The binder covered a mostly helical surface on a bacterial STAS domain-containing protein. Leucines, a methionine and a phenylalanine made much of this surface hydrophobic, while arginines, a lysine and a few acidic residues lay among and around them. The binder was a helical miniprotein of 69 residues.

Target sequence: MSTRPMEKSLAAPERLDLESRTAFRRAAGEVLDLLAEGAGRLVIDLSGTRSVDSAGLGALMLIQRKAAERRQTVCLRGANEELRFLLVLTKLDDLFELETGVS

Starting binder sequence: SPEEREFRRVLREFKRVLEALRRRAERRGDEQALRAVATLGALVDRANADSEDELIFMRHVIAVAKAEQ

A model of the two together, with the target as the first chain:
């Protein structure tokens, strides 16, 4: 408990969509389980993500919901311009910390 | 199944919301809003009835649209 990590990074797939979302949600959930409750931070690295659909955006929302229940935060890093537009358009940027990609 | 009925109900409401926003944007000549509505529509064109992910997304967009009225 006291040795749980405070931050971990997870790369999102090239296509974050209906086909990939289940495996991605599972991977993210496992990381959240390892992170400190009440303080942990999951960084989702979107720098390699080229396309999303409604299921992919929904998967991000479900990951955020799980994190919020555990009082953890989710950061989206490296979203390209098109994806940033979609996040702002849908006001999903209100649910996440958004960062430019510095790898 | 009740889950499938709920999905179809939310999808119908989502599409109704998009159409209302489209008409409003057309009346106002708001090109940016027209593009936004088209983008949202395209995101769910291949919606899968059994996807919790798609359901939470559509409910979110419906809520955002209602809050902006």
């Amino acid at each position: 408990m006291s040795t749980r990590p405070m931050e971990k990074s997870l790369a999102a797939p090239e296509r974050l969509d209906l086909e990939s979302r289940t495996a991605f949600r599972r991977a993210a959930g496992e990381v959240l389980d390892l992170l400190a409750e009440g303080a942990g931070r999951l960084v989702i690295d979107l720098s390699g993500t080229r396309s999303v659909d409604s299921a992919g955006l929904g998967a991000l929302m479900l990951i955020q919901r799980k994190a919020a229940e555990r009082r953890q935060t989710v950061c989206l890093r490296g979203a390209n311009e098109e994806l940033r537009f979609l996040l702002v358009l849908t006001k999903l940027d209100d649910l996440f910390e958004l960062e430019t990609g510095v790898s | 199944s009740p889950e499938e009925r709920e999905f179809r109900r939310v999808l119908r409401e989502f599409k109704r919301v998009l159409e209302a926003l489209r008409r409003r944007a057309e009346r106002r000549g708001d090109e940016q809003a027209l593009r936004a509505v088209a983008t949202l529509g395209a995101l769910v064109d291949r919606a899968n009835a059994d996807s919790e992910d798609e359901l939470i997304f559509m409910r979110h967009v419906i809520a955002v649209a209602k809050a902006e009225q």

All structures and effects described here were predicted by computation, and none was checked by experiment. Each mutant of the binder was made from, and compared with, the baseline, meaning the best design up to that point.

## Mutant 1: V44M and F57A

Phe57, in the binder's third helix, rested against target Ser54, Leu57 and Thr90, while Val44, in the preceding loop, grazed target Ser54. With both replaced, the modelled interface deteriorated sharply. No reliable bound arrangement emerged. Removing the large aromatic ring was the likelier cause, although the mutations were not tested apart.

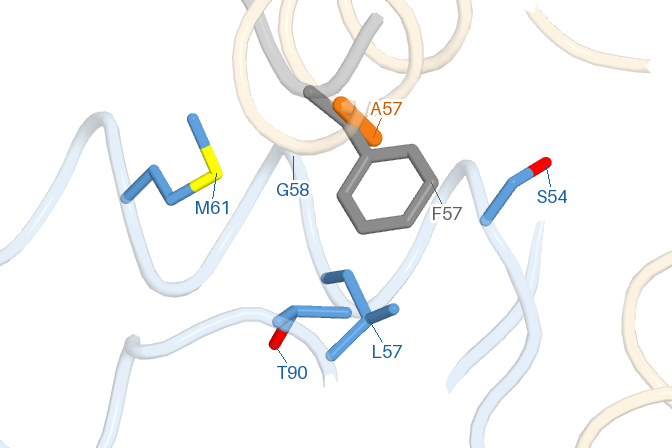
F57A is shown with target Ser54, Leu57 and Thr90, with the old side chain in gray, the new one in orange and target residues in blue. These views use one predicted model apiece and draw its polar contacts as dashes; the description keeps to bonds found in a majority of the models.

## Mutant 2: A33T

Ala33, in the binder's second helix, had no consistent contact with the target. Threonine improved the modelled interface, and A33T entered the baseline. The new side chain only brushed target Phe85, but binder Phe57 gained contact with target Met61. A small shift in how the binder sat may have mattered more than the local contact.

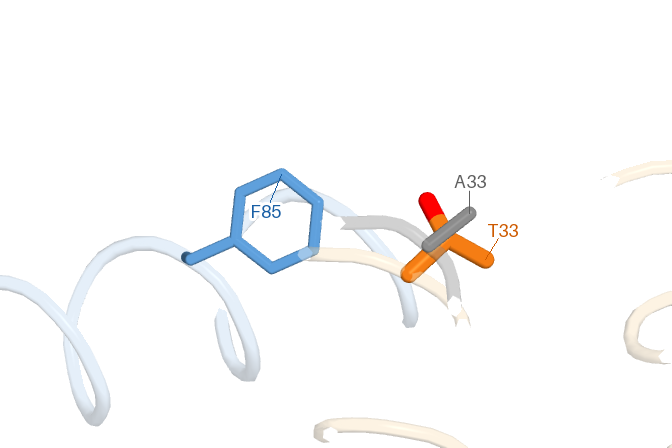
A33T is shown beside target Phe85, with the old binder superimposed on the new pose.

## Mutant 3: V44S and F57Y

Binder Val44 now had no steady partner, whereas Phe57 lay among target Ser54, Leu57, Met61, Thr90 and Leu92. The modelled interface deteriorated in this double mutant. Ser44 reached target Leu18, but the tyrosine lost Thr90 and Leu92. Its hydroxyl may have been hard to accommodate in a largely nonpolar site, though the loop mutation could also have contributed.

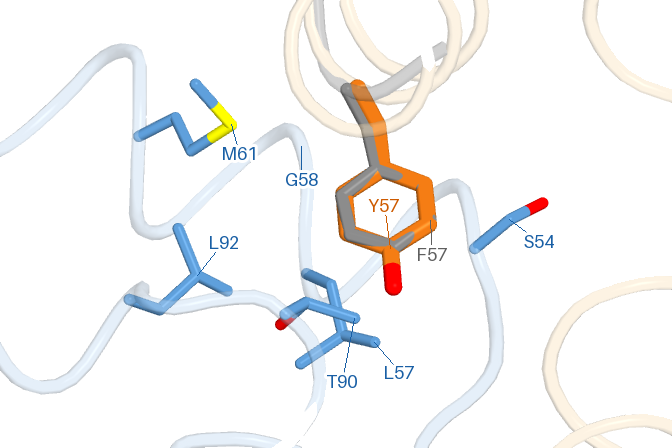
F57Y is shown among target Ser54, Leu57, Met61, Thr90 and Leu92.

## Mutant 4: I56F

Ile56, in the binder's third helix, lay against target Gly58, Met61 and Leu62. When phenylalanine took its place, the modelled interface deteriorated. The ring kept Met61 and Leu62 but not Gly58. It was probably too broad and rigid to settle against this stretch of target helix.

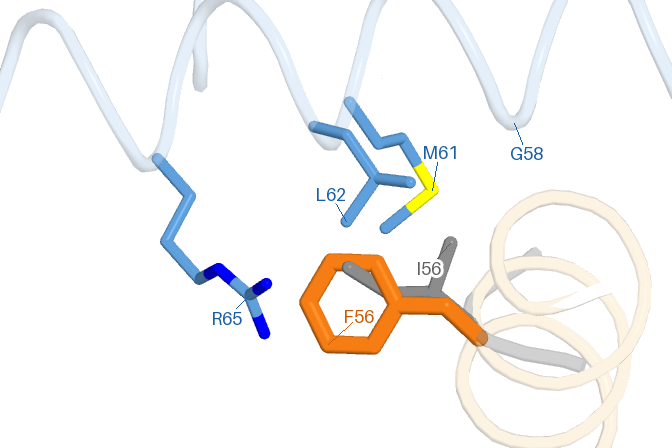
I56F is shown against target Gly58, Met61, Leu62 and Arg65.

## Mutant 5: Q32I

From the binder's second helix, Gln32 leaned on target Phe85. The modelled interface deteriorated with isoleucine, which scarcely reached that ring. Contacts also shifted elsewhere: binder Ala36 traded target Phe85 for Leu89, and binder Phe57 lost target Met61. A shorter side chain that branches near the backbone may have lacked the reach this position needed.

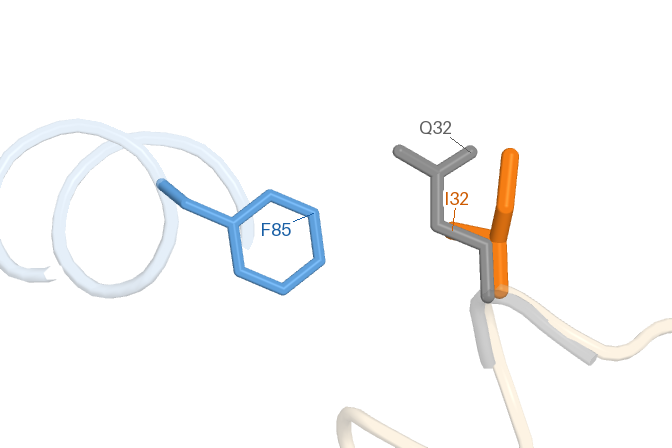
Q32I is shown beside target Phe85, with the old binder overlaid on the new pose.

## Mutant 6: A36S and R46F

Ala36, in the binder's second helix, sat against target Phe85 and Leu86, and binder loop residue Arg46 lightly touched target Leu18 and Asp53. Changing both made the modelled interface deteriorate. Serine kept alanine's partners, and the phenylalanine only grazed Leu18. Placing a hydroxyl against hydrophobic residues, or removing a positive charge near the target's aspartate, could each have been responsible.

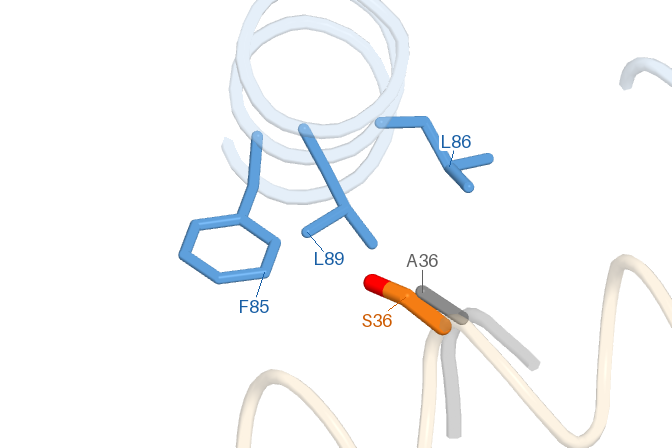
A36S is shown with target Phe85, Leu86 and Leu89.

## Mutant 7: Q32M and E54V

Binder Gln32 contacted target Phe85, and Glu54, in the binder's third helix, contacted target Ala55. The modelled interface improved, and both mutations were carried forward. Each new residue kept the same partner, although binder Ile56 lost target Gly58. Nonpolar side chains plausibly matched these nonpolar partners better than an amide and a carboxylate had, but neither mutation could be credited alone.

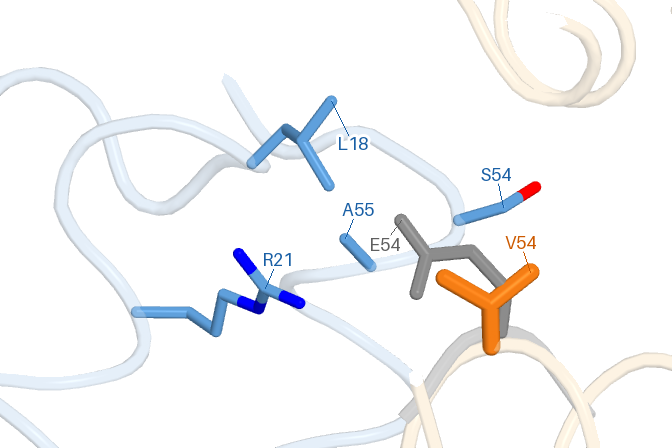
E54V is shown near target Leu18, Arg21, Ser54 and Ala55.

## Mutant 8: H60R

His60, in the binder's third helix, touched target Met61 and Leu92 and formed a hydrogen bond to the backbone of target Thr90. Arginine left the modelled interface essentially unchanged and was not adopted. It kept Met61 and the Thr90 bond, and exchanged Leu92 for target Lys91, bonding to that backbone too. One hydrogen-bond donor could apparently stand in for another.

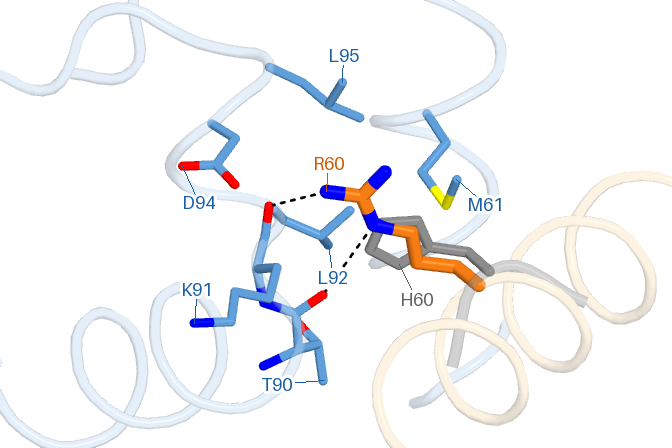
H60R is shown with target Met61, Thr90, Lys91 and Leu92.

## Mutant 9: A36F

The methyl group of binder Ala36 was tucked against target Phe85 and Leu86. With phenylalanine there, the modelled interface deteriorated severely. The ring retained both partners and added target Glu82, but binder Leu40 lost target Thr90 and binder Asp53 lost target Leu62. Extra bulk at a point of close approach probably displaced the binder.

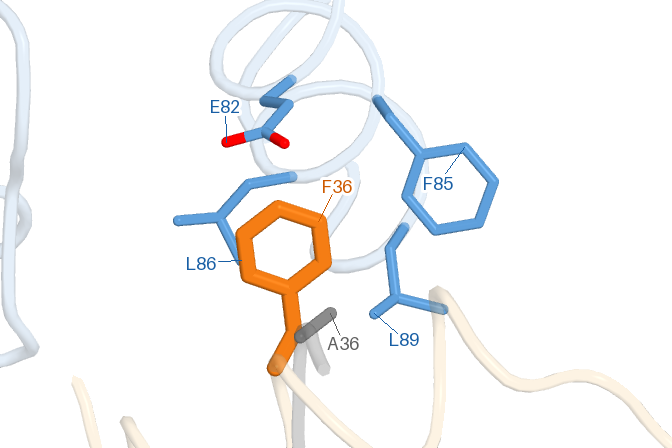
A36F is shown among target Glu82, Phe85, Leu86 and Leu89.

## Mutant 10: L40N

Leu40, in the binder's second helix, nestled against target Leu86 and Thr90, while its backbone formed a hydrogen bond with target Ser54. A large deterioration of the modelled interface followed the change to asparagine. The new residue bonded to both the backbone and side chain of Ser54 but gave up Leu86 and Thr90. Hydrogen bonds, which must compete with water, apparently could not repay the lost hydrophobic packing.

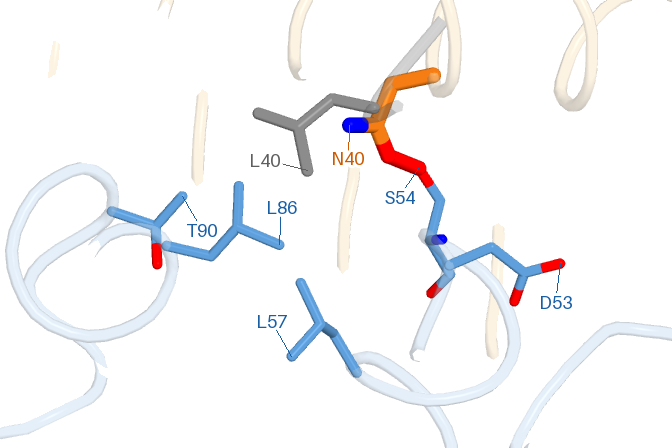
L40N is shown with target Ser54, Leu86 and Thr90.

## Mutant 11: L40Q and D53Q

Binder Leu40 again started against target Leu86 and Thr90. Asp53, in the binder's third helix, formed salt bridges with target Arg21 and Arg25 and touched Gly58 and Leu62. The modelled interface deteriorated greatly. Gln40 hydrogen-bonded to target Val52 and Ser54 and kept Leu86 but not Thr90, while Gln53 added target Ala55 and Ala59 but lost the salt bridges. Both a poorer hydrophobic match and the missing charge may have contributed.

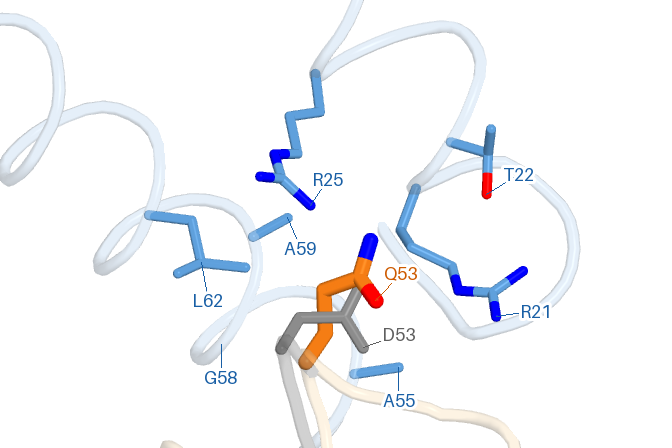
D53Q is shown with target Arg21, Arg25, Ala55, Gly58, Ala59 and Leu62.

## Mutant 12: R46V

In the binder's loop, Arg46 lay on target Leu18. Valine made no appreciable difference to the modelled interface, so the baseline stood. The shorter side chain hardly touched Leu18, which suggested that this contact contributed little.

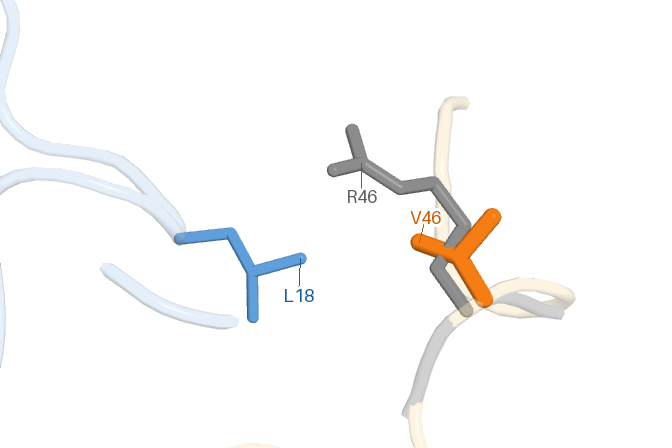
R46V is shown next to target Leu18.

## Mutant 13: H60F

Binder His60 combined packing against target Met61 and Leu92 with its hydrogen bond to the Thr90 backbone. On substitution by phenylalanine, the modelled interface deteriorated markedly. The ring touched target Met61, Lys91, Leu92 and Leu95 but could not make that bond. Since arginine had kept the bond and been tolerated, a donor seemed to matter more here than wider nonpolar contact.

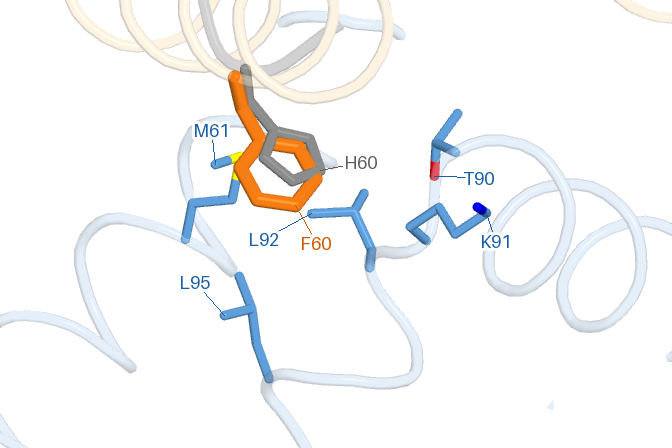
H60F is shown among target Met61, Thr90, Lys91, Leu92 and Leu95.

## Mutant 14: D53P and I56M

Binder Asp53 paired with target Arg21 and Arg25, and Ile56, a turn further along the binder helix, touched target Met61 and Leu62. Together the mutations caused the modelled interface to deteriorate. Proline kept target Gly58 and Leu62 but lost both arginines, while methionine extended to target Arg65. The missing salt bridges were a plausible cause, though proline's constrained backbone or the methionine may have played a part.

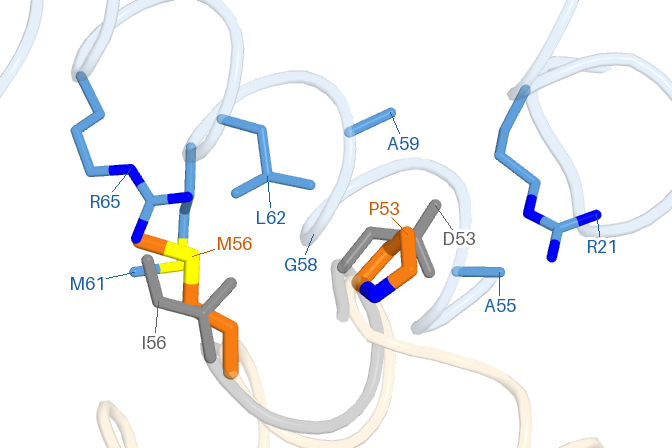
D53P and I56M are shown with target Arg21, Gly58, Met61, Leu62 and Arg65.

## Mutant 15: L43N

Leu43, in the binder's loop, made only glancing contact with target Leu18 and Asp53. The modelled interface improved with asparagine, and this mutant became the baseline. Asn43 rested on Leu18 and hydrogen-bonded to the target's Asp53. Binder Thr39 also gained target Val52, and binder Phe57 gained target Gly58. A less bulky, less hydrophobic residue probably sat more comfortably beside the aspartate, whether or not the new bond itself mattered.

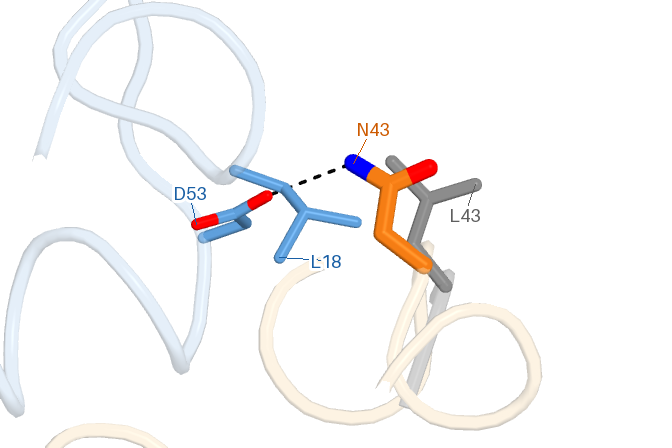
L43N is shown with target Leu18 and Asp53.

## Mutant 16: D53Q and F57Q

Binder Asp53 held target Arg21 and Arg25, while binder Phe57 touched target Ser54, Leu57, Gly58, Met61, Thr90 and Leu92. With glutamine at both positions, the modelled interface deteriorated. Gln53 formed no salt bridges, and Gln57 lost Gly58, Thr90 and Leu92. Binder Ser51 and Glu52 took up bonds to the two arginines, but this apparently did not offset the combined loss of charge and aromatic packing.

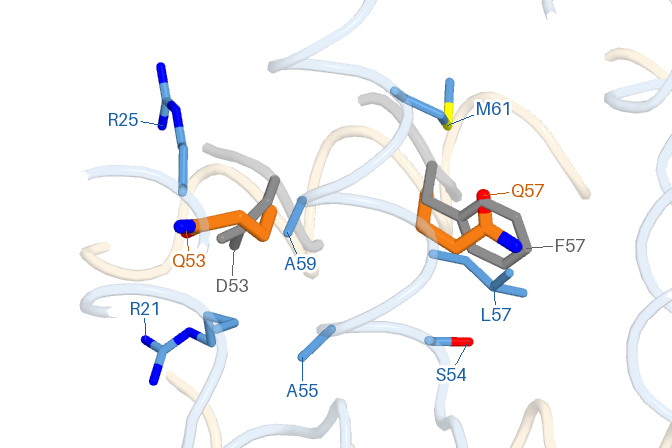
D53Q and F57Q are shown with target Arg21, Arg25, Ser54, Leu57 and Met61.

## Mutant 17: E52Q and I56E

Glu52 and Ile56, in the binder's third helix, both touched target Leu62, and Glu52 formed a salt bridge with target Arg65. The modelled interface held about level, and neither mutation was kept. Gln52 only skimmed Leu62, while Glu56 lay against it and took over the salt bridge. Moving the negative charge by a helical turn seemed to preserve the pairing.

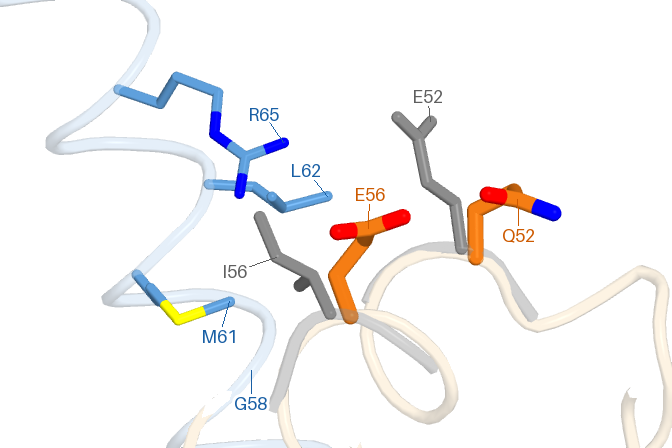
E52Q and I56E are shown near target Gly58, Met61, Leu62 and Arg65.

## Mutant 18: M32R and N43A

Binder Met32 lay on target Phe85, and binder Asn43 touched target Leu18 and bonded to target Asp53. Their replacement neither improved nor worsened the modelled interface noticeably, and the baseline was retained. Arg32 kept Phe85 and engaged target Glu81 through a salt bridge and a bond to its backbone. Ala43 kept Leu18 without the hydrogen bond. Either that bond was dispensable or the arginine's gains masked its loss.

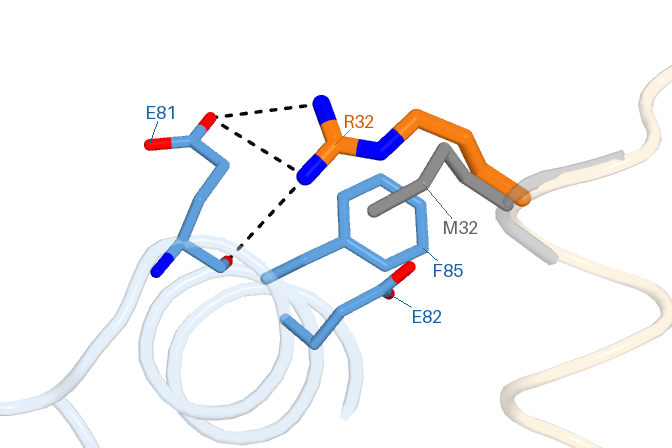
M32R is shown with target Glu81, Glu82 and Phe85.

## Mutant 19: S51W

Ser51, in the binder's loop, just reached target Arg21. With tryptophan the modelled interface stayed much the same, and the mutation was not carried forward. The indole spread over target Leu18 and Arg21, and the contacts did not explain why this added packing brought no benefit.

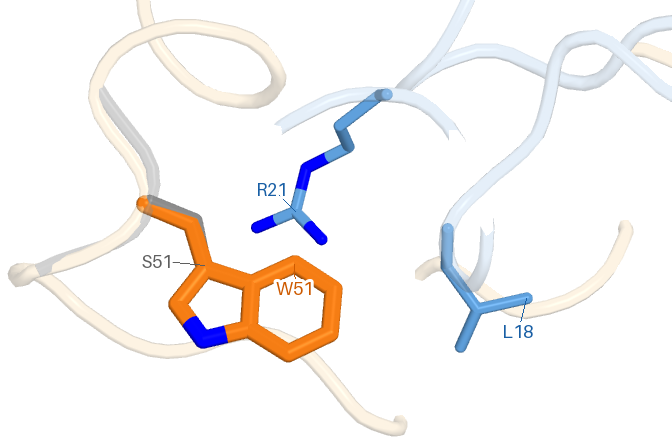
S51W is shown beside target Leu18 and Arg21.

## The final design and the target's preferences

The best design overall was mutant 15, which carried Q32M, A33T, L43N and E54V. Its modelled interface was greatly improved over the start and was predicted with confidence.

Final binder sequence: SPEEREFRRVLREFKRVLEALRRRAERRGDEMTLRAVATLGANVDRANADSEDVLIFMRHVIAVAKAEQ

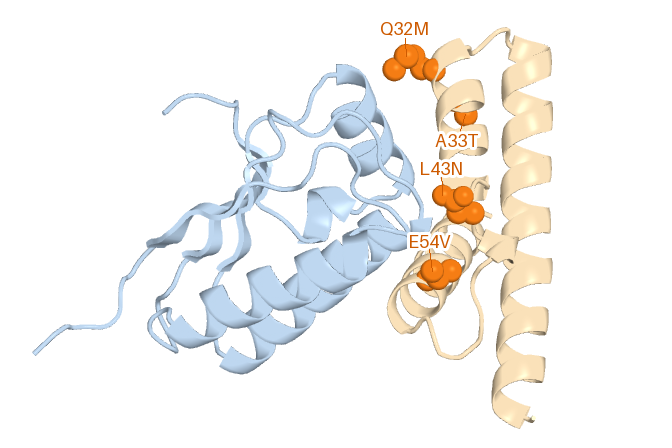
The final complex is shown with the target in pale blue, the binder in pale orange and the side chains that differ from the start as orange spheres.

The predictions favored a hydrophobic center, with binder Leu40 against target Leu86 and Thr90, and binder Phe57 among target Leu57, Met61, Thr90 and Leu92. Around it they favored a hydrogen-bond donor at binder position 60 for the backbone of target Thr90, and an acid at position 53 for target Arg21 and Arg25. The evidence for positions 53 and 57 came only from double mutants. Target Arg65 accepted an acid from either binder position 52 or 56.

Elsewhere on the binder, the predictions favored alanine at 36, threonine at 33 and a compact residue such as asparagine at 43, along with a long, flexible side chain at 32 combined with valine at 54. Loop positions 46 and 51 appeared more permissive. The changes to avoid, by these predictions, were aromatic bulk at 36 or 56, isoleucine at 32, a polar residue at 40, a nonpolar ring at 60, and loss of the charge at 53 or the phenylalanine at 57.